The target was a bacterial cysteine-rich CPCC domain-containing protein.

Target sequence: MRKLFRKNNTKLRCPCCNYKTLKEFGNYDICPVCFWEDDGVVDLDIISGPNHISLRQAQRNFMMFGGCDEHALSFVRKPKANEY

Starting nanobody, numbered sequentially along the chain: QVKLEESGGGLVQAGRSLRLSCAASEHDSSIISLGWFRQAPGKERESVAVIVLRIDRISYADSVKGRFTISRDNAKKTLYLQMNSLKPEDTAVYYCAAIRLGEILTDSWGQGTQVTVSS

Computed backbone of the complex, before any changes:
């Protein structure tokens, strides 16, 4: 069977908002939709160093008002069609 | 401060439907989220359905997904919750809420409307 070689342009899903916004996981990139800084933490209850809140709290905040925290609301944008 | 007033609650048999309404006293362009919440006796208040206007996202609690539908009529400044296939566990006081972004986030809540679902 021929090995399929594909250029991977698909972004990864942000653990906070679940939109496809991250180039790679755990590289401290900031999600433009929810403003979560991806420090590679996947445990819902560990306090994220750069975000100063847990992922669980950030997910709740996003579901309620559209950002990982209140400060994020000055920077976030709507997800693009290819980020769903 | 936005004044919110719920209506449409009542006693209903399991399997039937109700439609809740929430009238806003005024238009407020600073509102970023609108939602329905509920509190059953002895339980914490929980989200039922939320519209996050800034990103056009609607979220439902898992327990109501497929049965409840949130909608909005901008012309009437009214938020709705269509509740189909009601179950006794849906019995609760239902609250309409708005989240506003001024300099800080603030919330406003209605007084609540009782929904009681009998078997």
């Amino acid at each position: 069977m021929r090995k399929l070689f594909r250029k991977n342009n698909t972004k990864l899903r942000c653990p906070c908002c679940n939109y496809k916004t991250l180039k790679e996981f755990g590289n401290y990139d900031i999600c433009p939709v929810c403003f979560w800084e991806d420090d590679g933490v996947v445990d819902l209850d560990i306090i994220s160093g750069p975000n100063h809140i847990s992922l669980r709290q950030a997910q709740r905040n996003f579901m309620m008002f559209g950002g990982c925290d209140e400060h994020a609301l000055s920077f976030v944008r709507k997800p693009k069609a290819n980020e769903y | 401060q936005v004044k919110l007033e719920e209506s449409g609650g009542g006693l209903v048999q399991a399997g039937r439907s109700l439609r809740l309404s929430c009238a806003a006293s005024e238009h407020d362009s600073s509102i970023i989220s609108l939602g329905w919440f509920r509190q059953a006796p002895g339980k914490e208040r929980e989200s039922v359905a939320v519209i996050v206007l800034r990103i056009d996202r609607i979220s439902y609690a898992d327990s109501v997904k497929g049965r409840f539908t949130i909608s909005r009529d901008n012309a009437k400044k009214t938020l709705y919750l269509q509740m189909n296939s009601l179950k006794p566990e849906d019995t609760a006081v239902y609250y309409c809420a708005a989240i506003r972004l001024g300099e800080i986030l603030t919330d406003s809540w209605g007084q609540g409307t009782q929904v009681t679902v009998s078997s």

All structures and binding changes here were computational predictions, and none was checked by measurement.

## Mutant 1: I104N

The swap I104N, in the binder's CDR3, had a positive predicted effect. Ile104 had only grazed the target's Glu70, and Asn104 did the same, so the contacts did not explain the gain. A polar side chain may simply suit this peripheral spot better. This mutant became the baseline.

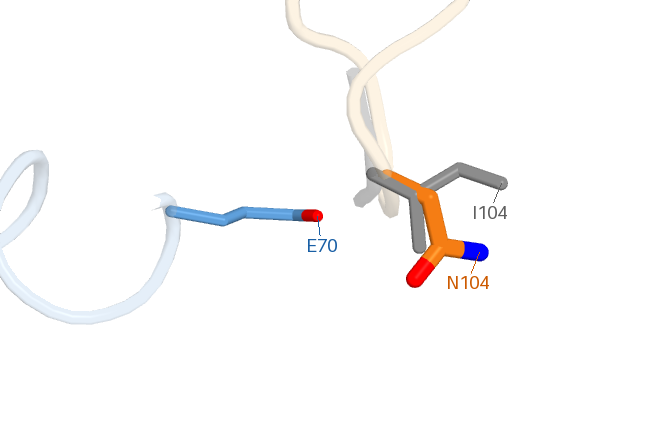
I104N near the target's Glu70, with the old side chain gray, the new one orange and target residues blue. Dashes in these pictures mark polar contacts in a single prediction; the discussion ignores those that don't recur across predictions.

## Mutant 2: R57T

R57T, in CDR2, was expected to help. Arg57 had hydrogen-bonded to the target's Tyr19 and rested against Phe62, whereas Thr57 lay against Pro79, which the binder's Ile55 released. The binder's Ser47 and Val50 picked up target Met63, and Val52 reached target Gly66. The shorter side chain may have let the surfaces settle together. The swap was kept.

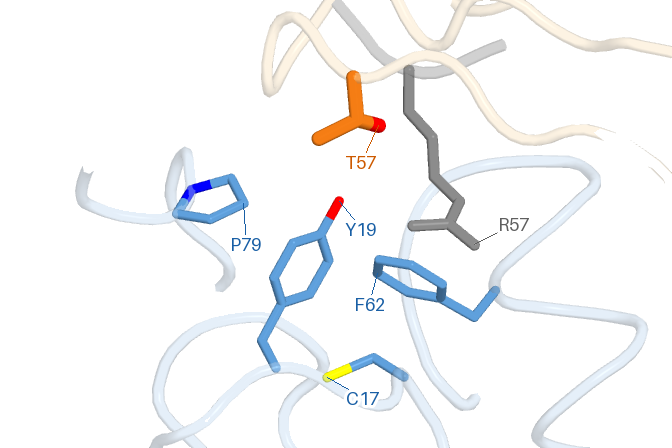
R57T with the target's Cys17, Tyr19, Phe62 and Pro79.

## Mutant 3: L105H

The CDR3 swap L105H was computed to be unfavorable. Leu105 had nestled against the target's Phe65, Glu70 and Leu73, with a backbone hydrogen bond to Glu70. His105 held no lasting contact, although the binder's Leu101 gained Phe65. A polar ring probably suited this largely hydrophobic patch poorly. The baseline stayed.

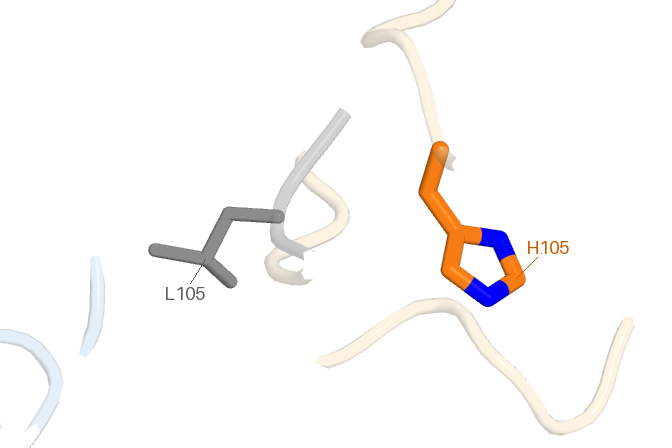
L105H, with the old binder laid onto the new pose and no target residue close enough to draw.

## Mutant 4: S33N, T57I, I99V, N104S

Together, S33N, T57I, I99V and N104S had a strongly negative predicted effect. No binding arrangement could be modelled reliably. In the baseline, Ser33 of CDR1 had hydrogen-bonded to the backbone of target Met64, and Ile99 of CDR3 had leaned on the same residue. Thr57 had met target Pro79, and Asn104 had skimmed Glu70. No single swap could be blamed, and all were dropped.

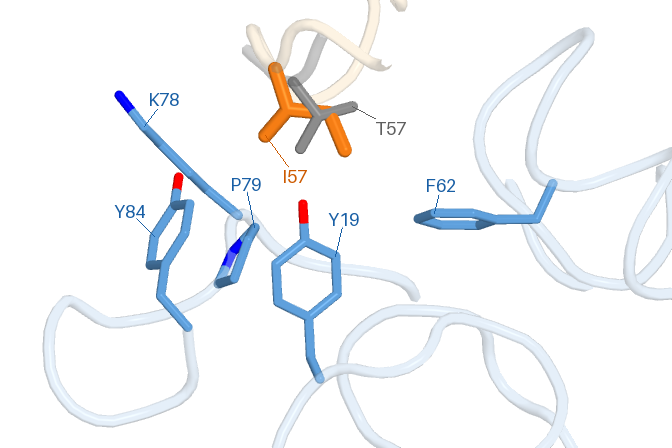
T57I with the target's Tyr19, Phe62, Lys78, Pro79 and Tyr84.

## Mutant 5: I55L, L105Y

Pairing I55L in CDR2 with L105Y in CDR3 was expected to hurt greatly. Ile55 had fitted among the target's Phe62, Gly66, Val76, Arg77 and Lys78, but Leu55 retained only Phe62 and Gly66. Tyr105 kept target Phe65 and Glu70 while losing Leu73 and the backbone hydrogen bond.

The binder's Arg54 gained packing against Leu73, but Val50 and Asp56 lost theirs against target Met63 and Lys78. Either swap could have spoiled the fit, and neither was kept.

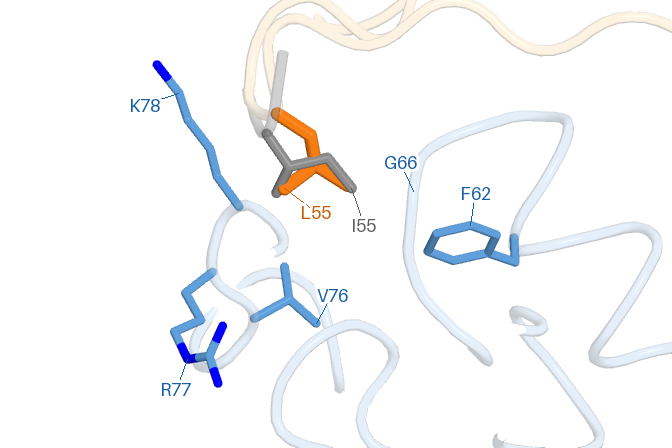
I55L with the target's Phe62, Gly66, Val76, Arg77 and Lys78.

## Mutant 6: I32F, V50L, L101P, N104V

The combination of I32F, V50L, L101P and N104V was computed to be highly unfavorable, and its placement on the target was uncertain. Previously, the binder's Val50 had covered target Met63 and Met64, and Leu101 had met Leu73. Ile32 had brushed target Phe65 and Leu73, and Asn104 had brushed Glu70. Proline might have distorted CDR3, but the swaps could not be separated. The baseline stood.

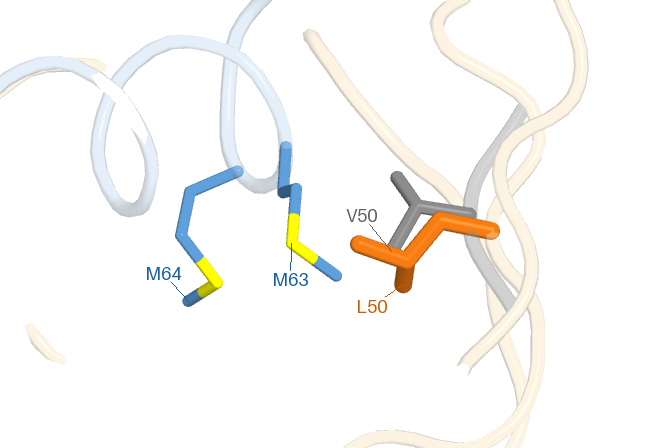
V50L with the target's Met63 and Met64.

## Mutant 7: S33F, I99V

For S33F with I99V, the predicted effect was sharply negative. No dependable complex emerged. Both binder positions had engaged target Met64, Ser33 through a hydrogen bond to its backbone and Ile99 through packing. Phenylalanine removed the hydroxyl and added bulk, while valine shortened the hydrophobic reach. Either might have mattered, and both were discarded.

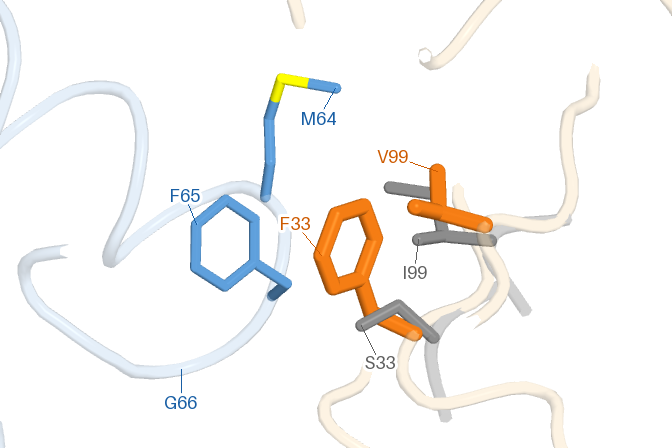
S33F and I99V laid onto the earlier design's pose, with the target's Met64, Phe65 and Gly66.

## Mutant 8: I55A

I55A was expected to hurt badly. Where Ile55 had lain against the target's Phe62, Gly66, Val76, Arg77 and Lys78, Ala55 only skimmed Lys78 and Pro79. A methyl group was probably too small to fill this space, which is lined partly by hydrophobic side chains. Isoleucine was retained.

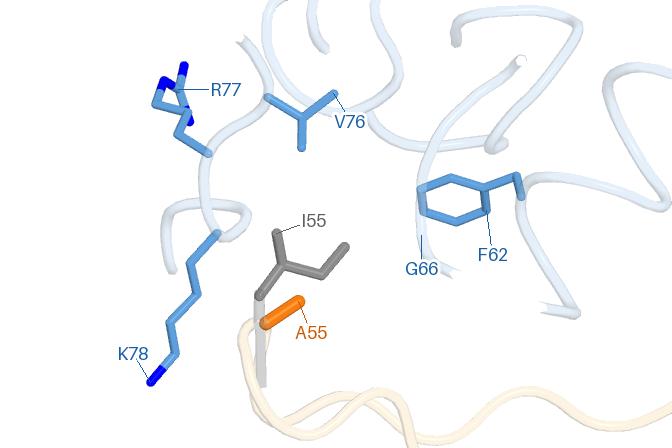
I55A with the target's Phe62, Gly66, Val76, Arg77 and Lys78.

## Mutant 9: I55V

The conservative swap I55V was computed to be very unfavorable. Val55 kept the target's Phe62 and Val76 but lost Gly66, Arg77 and Lys78, and the binder's Val52 also let go of Gly66. Valine branches like isoleucine but is a carbon shorter, while leucine had matched the size with different branching. The site appeared to need both length and shape, and Ile55 stayed.

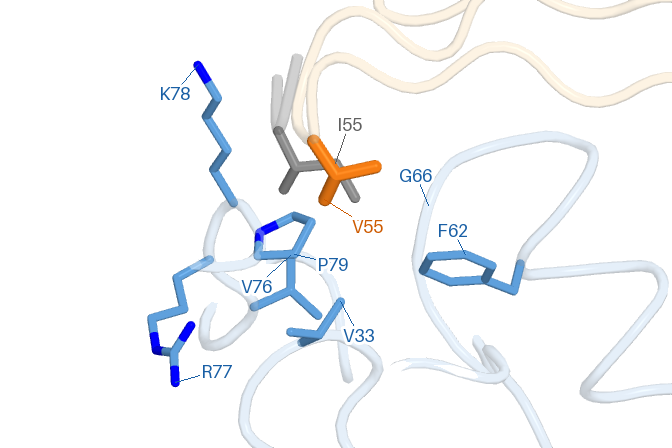
I55V with the target's Val33, Phe62, Gly66, Val76, Arg77, Lys78 and Pro79.

## Mutant 10: L105Y

On its own, L105Y had a large negative predicted effect. Leu105's contacts with target Phe65, Glu70 and Leu73 gave way to a complex too uncertain to interpret. This swap could thus have accounted for mutant 5, leaving the cost of I55L unresolved. With the histidine result, it suggested that this patch prefers an aliphatic side chain to a polar-edged ring. Leu105 remained.

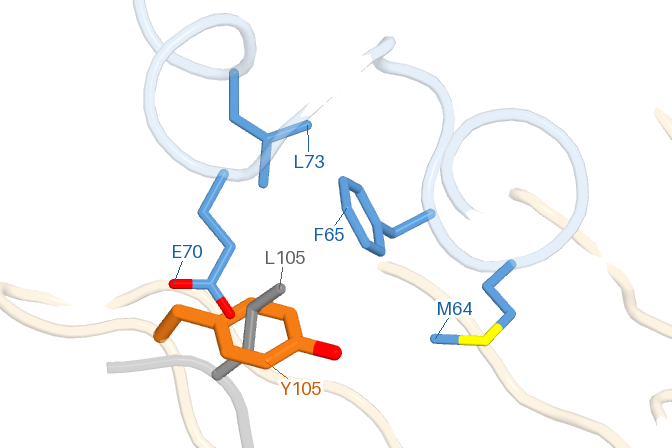
L105Y with the target's Met64, Phe65, Glu70 and Leu73.

## Mutant 11: S33L, V52K

S33L and V52K together were expected to hurt severely, and the binder could not be placed with confidence. Leucine could not reproduce Ser33's side-chain hydrogen bond to target Met64. Lysine introduced a charge where Val52, in CDR2, had rested on the target's nonpolar Phe65 and Gly66. Both were plausible causes, and neither swap was carried forward.

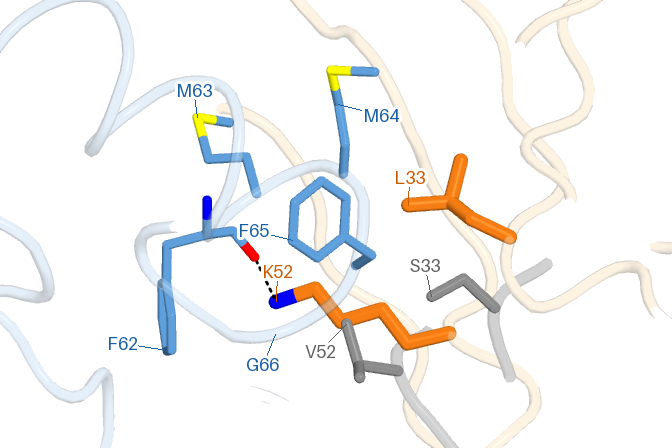
V52K and S33L with the target's Phe62, Met63, Met64, Phe65 and Gly66.

## Mutant 12: D56N, L101I

D56N in CDR2 plus L101I in CDR3 was computed to be strongly unfavorable. Asp56 had pressed against target Lys78 and formed a salt bridge with it, whereas neutral Asn56 hardly reached it. Ile101 only grazed target Leu73, which Leu101 had contacted well, and the binder's Ser47 lost target Met63. Lost charge pairing and altered branching may both have contributed. The baseline was unchanged.

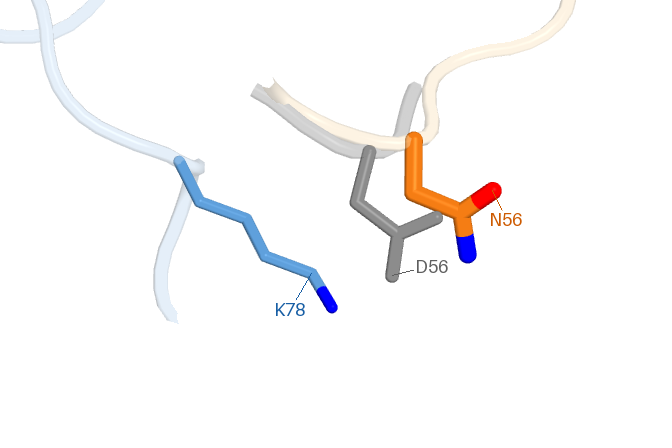
D56N beside the target's Lys78.

## Mutant 13: S33F

The predicted effect of S33F alone was heavily negative. It yielded no trustworthy binding arrangement, so this swap was enough to explain mutant 7. Ser33's bond to the backbone of target Met64 probably depended on a small hydrogen-bonding group in a tight space. That reading also fitted the mutants carrying the larger asparagine and leucine, though neither was tested alone. Serine was kept.

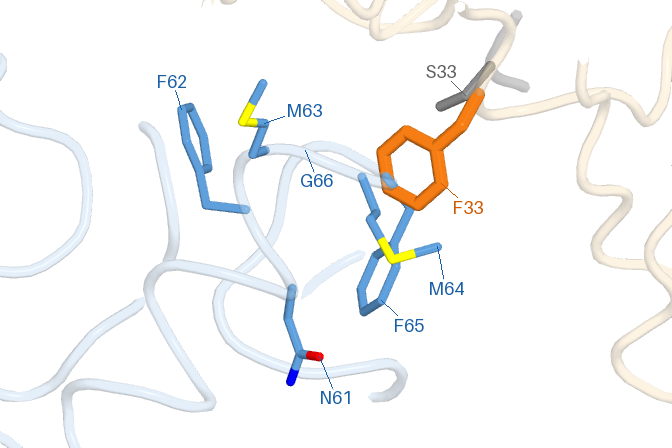
S33F laid onto the earlier design's pose, with the target's Asn61, Phe62, Met63, Met64, Phe65 and Gly66.

## Mutant 14: V52L, D107E

V52L in CDR2 with D107E in CDR3 was expected to help substantially. Leu52 kept valine's contacts with target Phe65 and Gly66 and extended to Phe62. Glu107 lightly touched target Met64, where Asp107 had made no stable contact.

The binder's Ile32 settled against target Leu73, and its Glu44 formed a salt bridge with target Arg60. Meanwhile, Val50 drew back from target Met63 and Met64, and Ile55 from Gly66. Fuller hydrophobic packing by Leu52 was a plausible explanation, but neither swap was isolated. This mutant became the baseline.

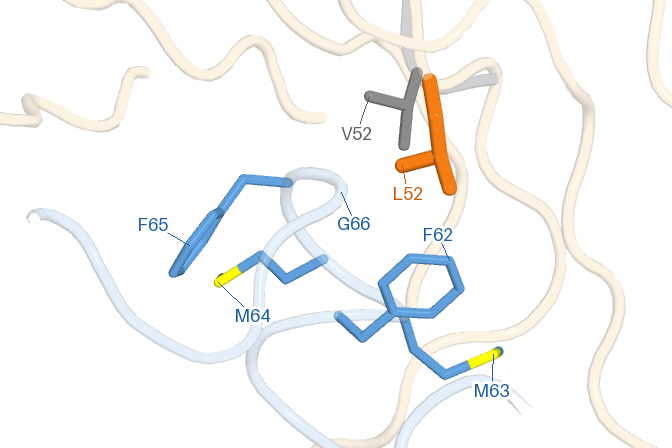
V52L with the target's Phe62, Met63, Met64, Phe65 and Gly66.

## Mutant 15: S29P, I32V, V50F, N104G

The set S29P, I32V, V50F and N104G was computed to be favorable. In CDR2, Phe50 lay against target Met64, which Val50 had by then only skimmed, and aromatic rings often pair well with methionine. In CDR1, position 29 stayed clear of the target, while Val32 traded Ile32's packing against Leu73 for glancing contact with Phe65 and Leu73. Gly104, like asparagine, just brushed target Glu70.

The binder's Ser59 gained a hydrogen bond to the backbone of target Met63, and Leu101 reached target Glu70. The Glu44 salt bridge disappeared, as did Leu105's contact with target Leu73. The gain could not be assigned to one swap, and all were carried forward.

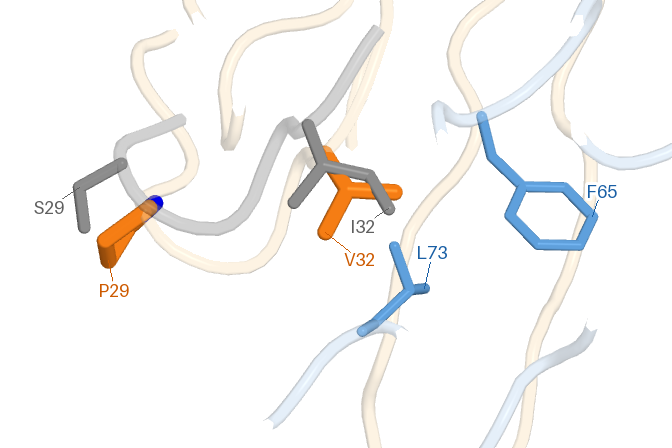
I32V and S29P, with the target's Phe65 and Leu73.

## Mutant 16: S59M

For S59M, in CDR2, the predicted effect was essentially neutral. Ser59 had touched target Met63 and hydrogen-bonded to its backbone. Met59 gave up that bond but lay against both Phe62 and Met63, so added hydrophobic contact may have offset the loss. The baseline kept serine.

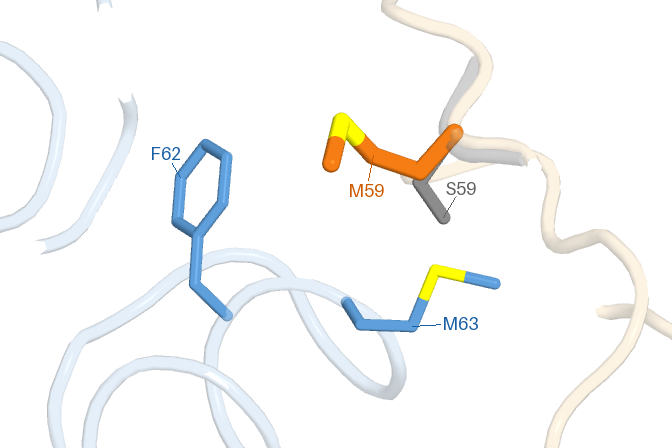
S59M with the target's Phe62 and Met63.

## The resulting design

Mutant 15 was the best overall, with a confidently modelled interface and much better predicted binding than the start. Relative to the starting nanobody, it carried S29P, I32V, V50F, V52L, R57T, I104G and D107E.

Final sequence: QVKLEESGGGLVQAGRSLRLSCAASEHDPSIVSLGWFRQAPGKERESVAFILLRIDTISYADSVKGRFTISRDNAKKTLYLQMNSLKPEDTAVYYCAAIRLGEGLTESWGQGTQVTVSS

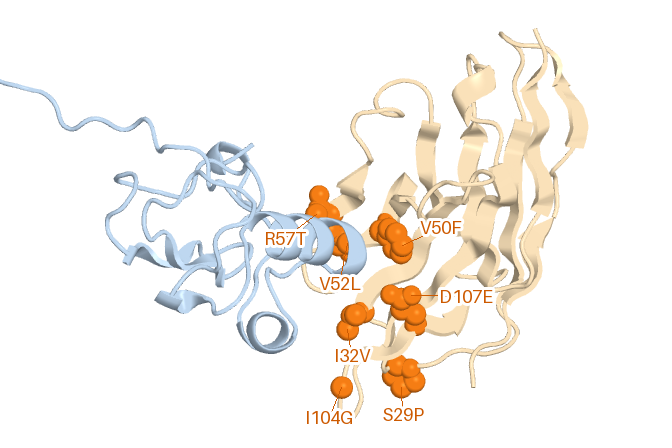
The whole final complex, with the target pale blue, the binder pale orange and side chains that differ from the start as orange spheres.

The predictions favored hydrophobic side chains fitted closely around the target's Phe62 to Gly66 stretch and Leu73. Single swaps supported keeping the binder's Ile55 against target Phe62, Val76 and Arg77, Leu105 against Phe65 and Glu70, and a small Ser33 bonded to the Met64 backbone. They also favored threonine over arginine at binder position 57, and in the final model Thr57 hydrogen-bonded to target Tyr19.

Combined swaps gave less direct support for the binder's Phe50 on target Met64, Leu52 across Phe62, Phe65 and Gly66, Leu101 on Glu70 and Leu73, and an acidic Asp56 opposite Lys78. The binder's Ser47 on target Met63 and Arg54 bonded to the Leu73 backbone were never varied. Binder positions 59 and 104 allowed more freedom.

The predictions argued against bulk at binder position 33, shorter side chains at 55 and polar rings at 105, and more tentatively against a charge at 52 or the loss of one at 56.